# Variants of an antibody Fv against a fungal nucleic acid-binding protein

An arginine contacted by both variable domains of an antibody Fv distinguishes this site on the target, a nucleic acid-binding protein from Agaricomycetes. It shares a strand with a leucine and a lysine, near a helix bearing a glutamate. All structures and binding outcomes here are computed rather than measured.

Target sequence: MPPMAFTGLVTKVGCMNKTATVTVSRWAVHKITGKRIERSKKFLTHDEENQLRLNDTVLIRNCPPISARKRFKLDKILRSPETERDLAHAKQDGEASVGVKKDLGQKVKATA

Starting design: VH: QVQLQESGPGLVKPSQTLSLTCSFSGFSLSFDPVGVGWIRQPSGKGLEWLAYIDFRDEKKYNPSLKSRLTISKDTSKNQVSLKITSVTAADTAVYFCARLLQDSFDYWGQGTLVTVSS VL: DIQMTQSTSSLSASVGDRVTITCRASQRITYTLAWYQQKPGKAVKLLIYYADILASGVPSRFSGSGSGTDYTLTISSLQQEDFATYFCQQHYRLPITFGQGTKLEIK

Numbering is sequential along each chain. Binder residues carry the prefix VH or VL, and unprefixed residues belong to the target.

In the starting model, Arg79 forms a salt bridge with VH Asp103 and also meets CDR-L3, which reaches Glu84. CDR-L1 and CDR-L2 cover Lys76 and Leu78, while CDR-H1 and CDR-H2 lie against Trp27, Val29 and Arg36. Each mutant is made from and compared with the reference, the best design so far, which is initially the starting design.

Mutant 1. For VL Arg93→Gly, predicted binding to the target shows no clear shift. The CDR-L3 arginine forms a salt bridge with Glu84, whereas glycine makes no lasting contact, so this charge pair appears to add little net benefit. The reference stands.

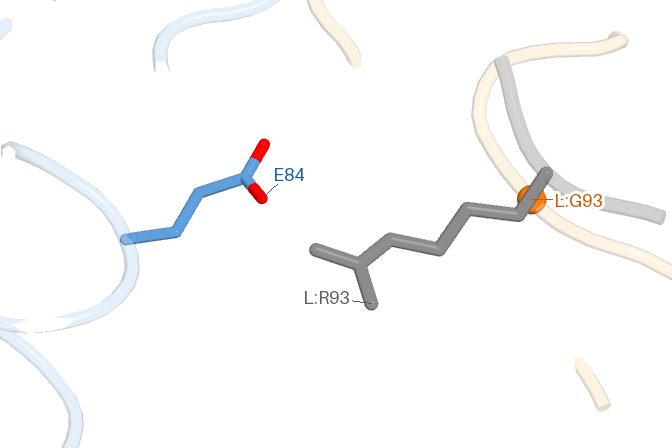
VL Arg93→Gly beside target Glu84, with the old side chain in gray, the new residue in orange and the target in blue. Here and below, any dashes link polar atoms that lie close in one sampled model; the text counts only contacts that most of the models share.

Mutant 2. Should VL Thr30→Tyr be adopted, the target is expected to be held more weakly. The CDR-L1 threonine hydrogen-bonds to the Leu78 backbone. Tyrosine loses that bond and, despite its size, only grazes Ile77 and Leu78. Threonine is retained.

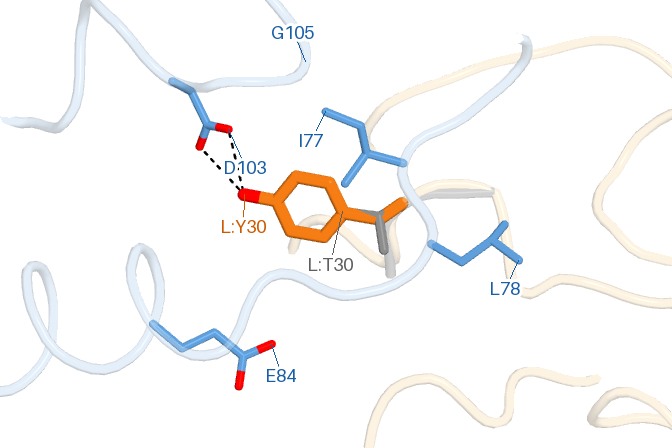
VL Thr30→Tyr with target Ile77, Leu78 and Glu84.

Mutant 3. With VH Ser30→Glu and VL Tyr31→Ile on the binder, computed binding is down against the reference. The CDR-H1 serine makes a backbone hydrogen bond to Arg36, and the CDR-L1 tyrosine rests against Lys76. The mutant cannot be placed reliably on the target, so its contacts offer no explanation. Neither change is kept.

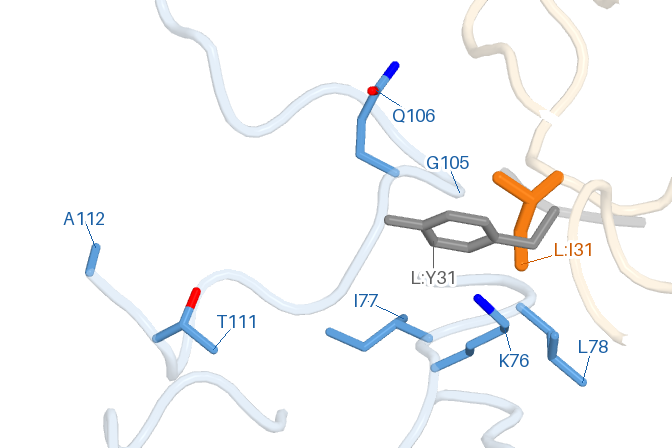
VL Tyr31→Ile with target Lys76, Ile77 and Leu78.

Mutant 4. If we introduce VL Thr32→Ile, we see tighter predicted binding. Threonine at this CDR-L1 position lies against Leu78, and isoleucine extends the contact to Arg79. A nonpolar side chain plausibly better matches the leucine and the aliphatic stem of the arginine. VL Tyr92 also trades its packing against Arg79 for a backbone hydrogen bond to it. This mutant becomes the reference.

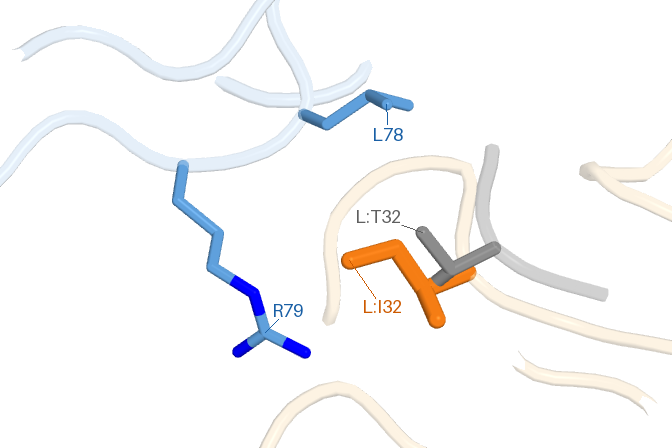
VL Thr32→Ile with target Leu78 and Arg79.

Mutant 5. The VL Arg28→His and VL Tyr31→Glu substitutions, both in CDR-L1, reduce predicted affinity. Histidine loses the arginine's salt bridge to target Asp103. The tyrosine lies against Lys76 and the Gly105–Lys107 segment, hydrogen-bonding to that segment's backbone, whereas glutamate offers only a salt bridge to Lys76. VH Pro33 gains contact with Trp27. Either change could account for the loss, and both are dropped.

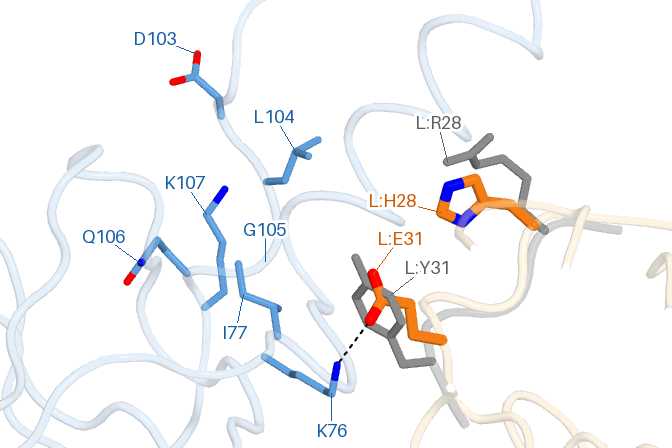
VL Tyr31→Glu and VL Arg28→His with target Lys76 and the Asp103–Lys107 segment.

Mutant 6. For VL Ile32→Trp, the direction of predicted binding is steeply downward. Isoleucine fits against Leu78 and Arg79, but no dependable arrangement of the complex emerges with tryptophan. The indole may be too large for this space. Isoleucine stays.

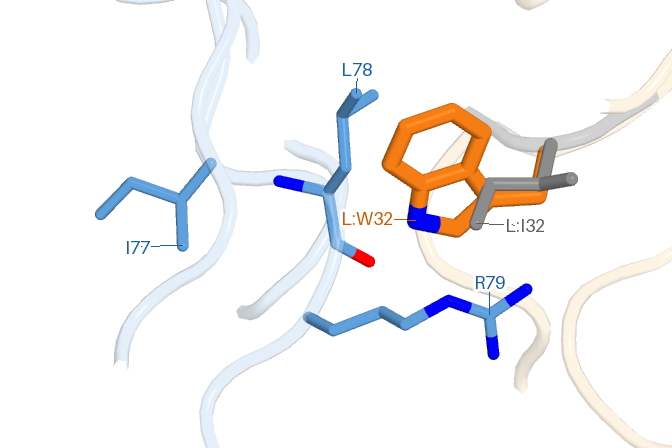
VL Ile32→Trp, overlaid on the reference pose, with target Ile77, Leu78 and Arg79.

Mutant 7. Should VL Thr30→Val be adopted, the target is predicted to be held far more weakly. Threonine here bonds to the Leu78 backbone and contacts Leu78 and Leu104. Valine, with a methyl in place of the hydroxyl, merely brushes Ile77 and Leu78, although VH Phe31 gains contact with Arg36. The lost interactions may contribute in this background, but need not explain so large a drop. The reference is unchanged.

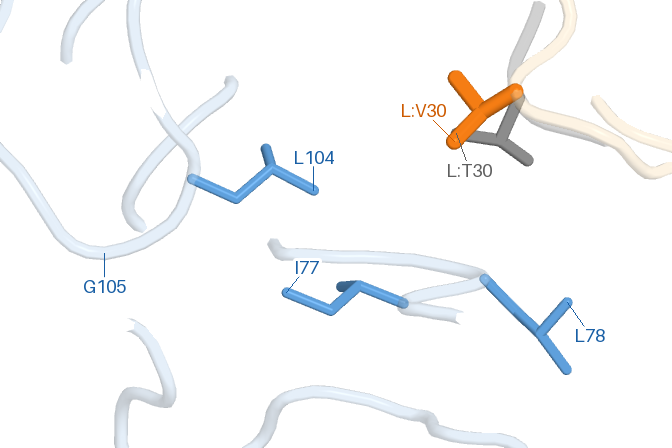
VL Thr30→Val with target Ile77, Leu78 and Leu104.

Mutant 8. With VH Asp103→Gln and VL Asp52→Ala on the binder, modelled binding falls far below the reference. These aspartates, in CDR-H3 and CDR-L2, form salt bridges with Arg79 and Lys76, respectively. The mutant's placement is uncertain. Lost charge complementarity with the basic strand is a likely cause, though the share of each change is unknown. Both aspartates remain.

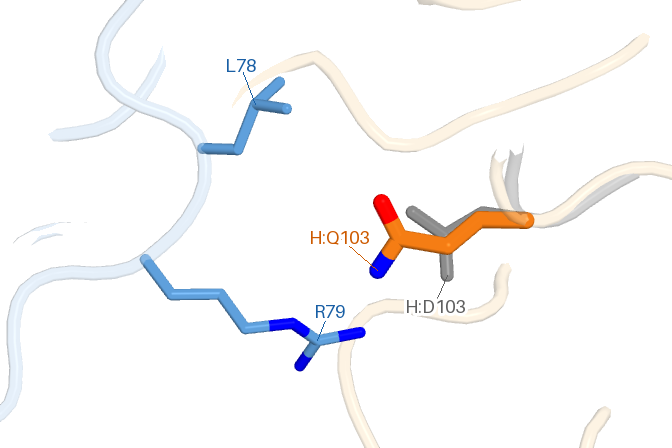
VH Asp103→Gln, overlaid on the reference pose, with target Leu78 and Arg79.

Mutant 9. If we introduce VH Phe55→Ser and VL Thr30→Lys, we see much looser predicted binding. In CDR-H2, serine gives up both the phenylalanine's packing against Trp27 and its backbone hydrogen bond to Arg36. Lysine loses the threonine's bond to Leu78 and only skims Ile77 and Leu78. The Fv shifts, bringing VH Pro33 against Trp27 and VL Ile53 against Leu59, apparently without making up for the losses in both domains. The pair is discarded.

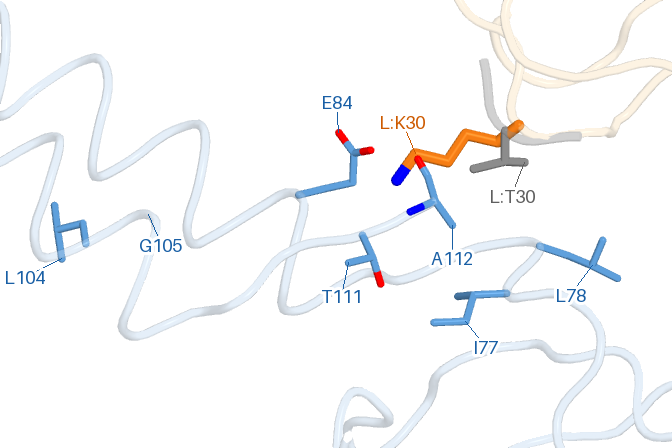
VL Thr30→Lys with target Ile77, Leu78, Glu84 and Leu104.

Mutant 10. The VL Tyr31→Thr and VL Ile32→Asn substitutions greatly reduce computed affinity. The original residues together cover Lys76, Leu78, Arg79 and Gly105–Lys107, and the mutant yields no trustworthy binding geometry. A polar amide may suit Leu78 poorly, in line with mutant 4, but that effect is not isolated. Neither change is carried forward.

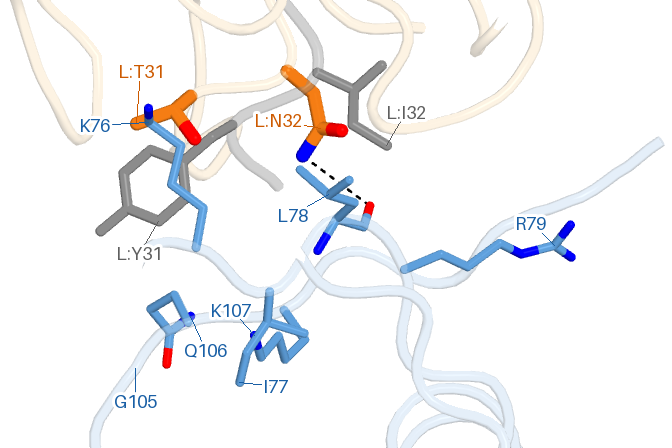
VL Tyr31→Thr and VL Ile32→Asn with target Lys76, Leu78 and Arg79.

Mutant 11. For VH Arg56→Tyr, predicted binding stays about level. Both side chains at this CDR-H2 position lean on Trp27, suggesting that either can supply a suitable surface for the indole. Arginine is retained.

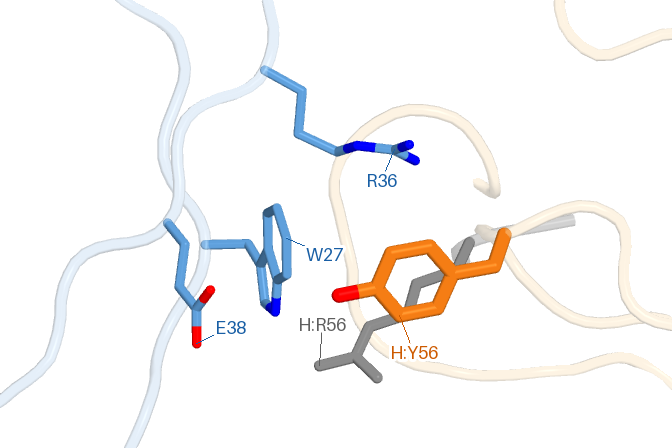
VH Arg56→Tyr with target Trp27, Arg36 and Glu38.

Mutant 12. Should VH Arg56→Gln and VL Thr30→Tyr be adopted, the target is expected to be held more weakly. Glutamine replaces packing against Trp27 with glancing contact at Trp27 and Arg36. Tyrosine rests on Leu78 and hydrogen-bonds to Glu84, but lacks the threonine's bond to the Leu78 backbone and its contact with Leu104. Since the tyrosine is unfavorable alone in mutant 2, the glutamine's role is unclear. The reference stands.

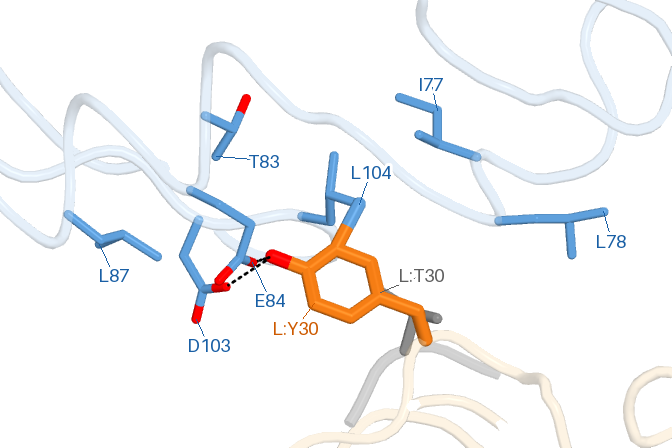
VL Thr30→Tyr with target Leu78, Glu84 and Leu104.

Mutant 13. With VH Phe31→Ile and VL His91→Asn on the binder, predicted binding is up against the reference. In CDR-H1, isoleucine preserves the phenylalanine's contact with Val29 and adds Ala28. In CDR-L3, asparagine keeps the histidine's backbone hydrogen bond to Arg79. A better nonpolar fit near Val29 is possible, but neither change can be credited alone. Both enter the new reference.

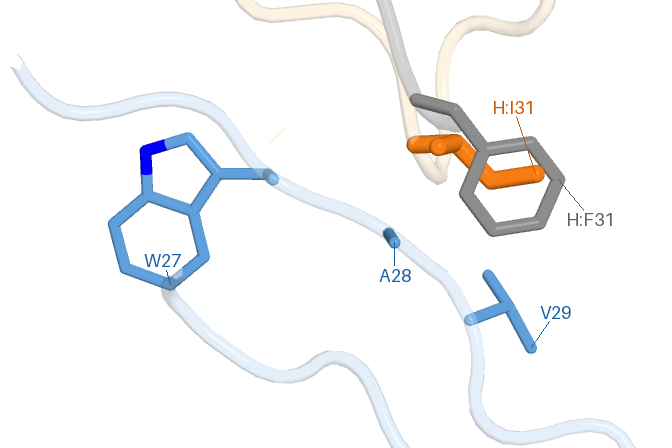
VH Phe31→Ile with target Trp27, Ala28 and Val29.

Mutant 14. If we introduce VL Thr30→Leu, we see roughly steady predicted binding. The bond to the Leu78 backbone and packing against Leu104 and Gly105 give way to faint contact with Ile77–Arg79, while VL Tyr92 regains packing against Arg79. The hydrogen bond thus seems dispensable here, and the contacts do not clearly explain why leucine is tolerated when valine, in an earlier background, is not. Threonine stays.

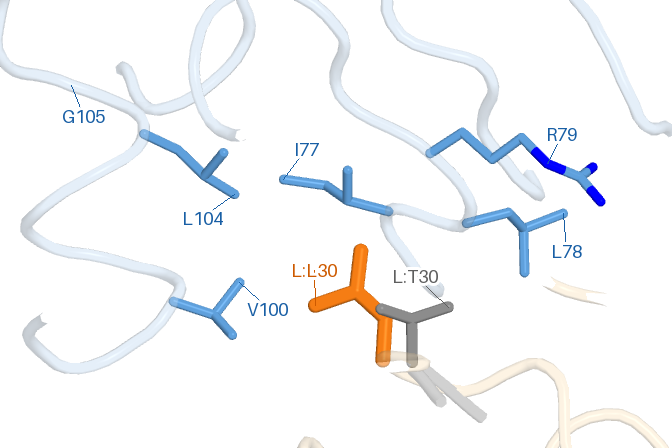
VL Thr30→Leu with target Ile77, Leu78, Arg79 and Leu104.

Mutant 15. The VH Phe55→Trp substitution is about neutral with respect to modelled affinity. Either ring lies against Trp27 and Arg36, so the position appears to accept a larger aromatic group without profiting from it. Phenylalanine is retained.

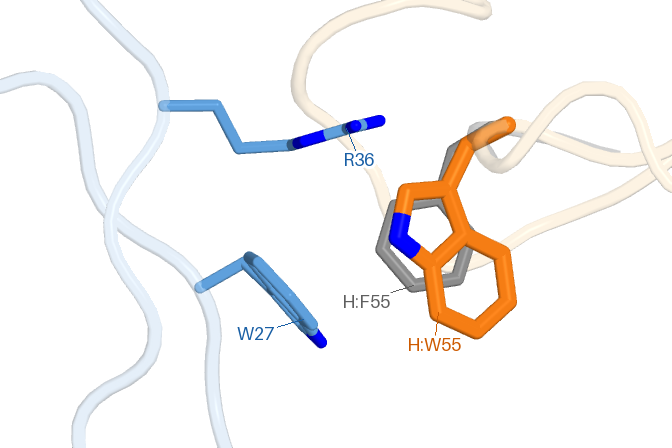
VH Phe55→Trp with target Trp27 and Arg36.

Mutant 16. For VL Tyr31→Asp, the direction of predicted binding is downward. A salt bridge to Lys76 replaces the tyrosine's packing there and its interactions with Gly105–Lys107. VL Tyr50 and VL Ile53 gain contact with Lys76, but VH Phe55 loses its packing against Arg36 and VL Tyr92 its backbone bond to Arg79. As with glutamate in mutant 5, the charge pair may not repay the cost of desolvating a carboxylate. The change is dropped.

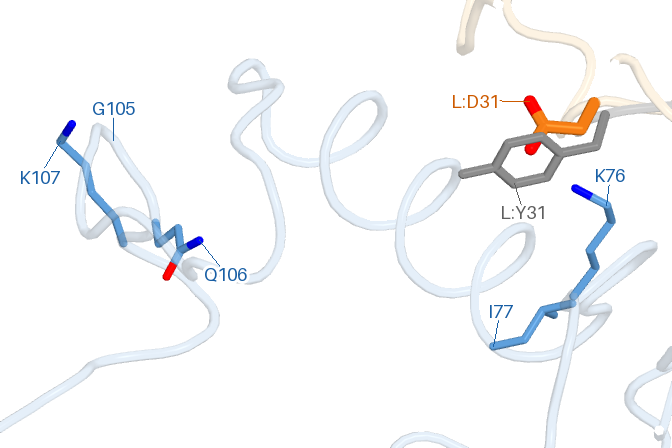
VL Tyr31→Asp with target Lys76 and the Gly105–Lys107 segment.

Mutant 17. Should VL Tyr31→Val be adopted, the target is predicted to be held more tightly. Valine gives up Gly105–Lys107 but stays against Lys76, joined by VL Tyr50 and VL Ile53. Aspartate loses the same segment and recruits the same neighbors, so the advantage plausibly comes from a compact nonpolar group beside the lysine's aliphatic stem. This mutant becomes the reference.

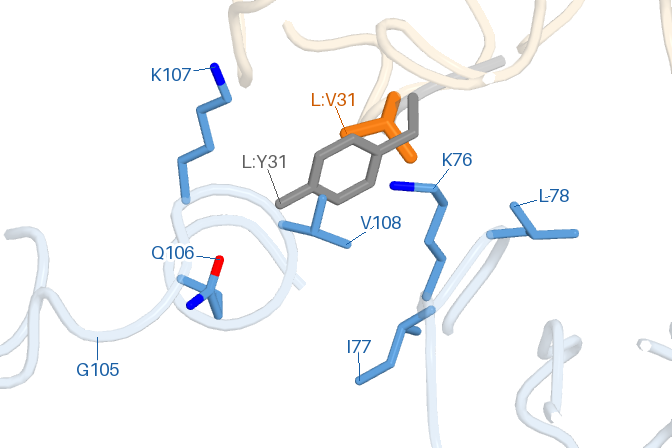
VL Tyr31→Val with target Lys76, Leu78 and the Gly105–Val108 segment.

Mutant 17 is the best of the series, carrying VH Phe31→Ile, VL Tyr31→Val, VL Thr32→Ile and VL His91→Asn. Its predicted binding is far better than that of the starting design, and its interface is modelled with moderate confidence.

Final design: VH: QVQLQESGPGLVKPSQTLSLTCSFSGFSLSIDPVGVGWIRQPSGKGLEWLAYIDFRDEKKYNPSLKSRLTISKDTSKNQVSLKITSVTAADTAVYFCARLLQDSFDYWGQGTLVTVSS VL: DIQMTQSTSSLSASVGDRVTITCRASQRITVILAWYQQKPGKAVKLLIYYADILASGVPSRFSGSGSGTDYTLTISSLQQEDFATYFCQQNYRLPITFGQGTKLEIK

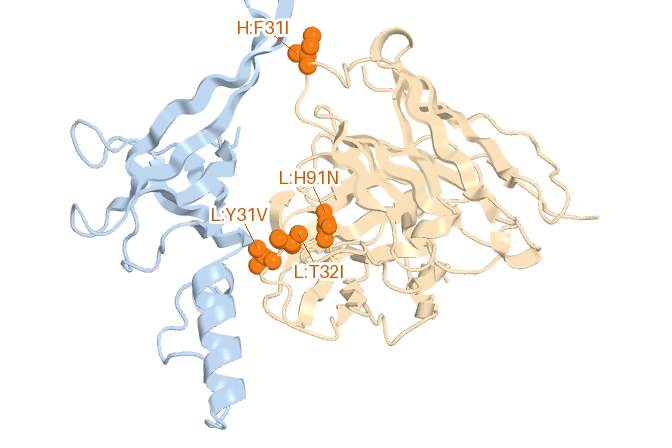
The final complex, with the target in pale blue, the binder in pale orange and side chains that differ from the start as orange spheres.

Overall, the predictions favor a binder that meets the Lys76–Arg79 strand with modestly sized aliphatic side chains, namely valine at VL 31 and isoleucine at VL 32. They also favor keeping VH Asp103 and VL Asp52, tested only together, opposite the strand's positive charges. At Trp27, phenylalanine or tryptophan serves at VH 55, and arginine or tyrosine at VH 56. VH Ile31 near Val29 and VL Asn91 near Arg79 are favored as a pair, while the salt bridge from VL Arg93 to Glu84 appears optional.

The predictions favor threonine or leucine at VL 30 and argue against tyrosine or valine there. They also disfavor tryptophan at VL 32 and an acid at VL 31, even one that pairs with Lys76. Lysine at VL 30, asparagine at VL 32 and serine at VH 55 warrant caution too, although each appears only in a double mutant.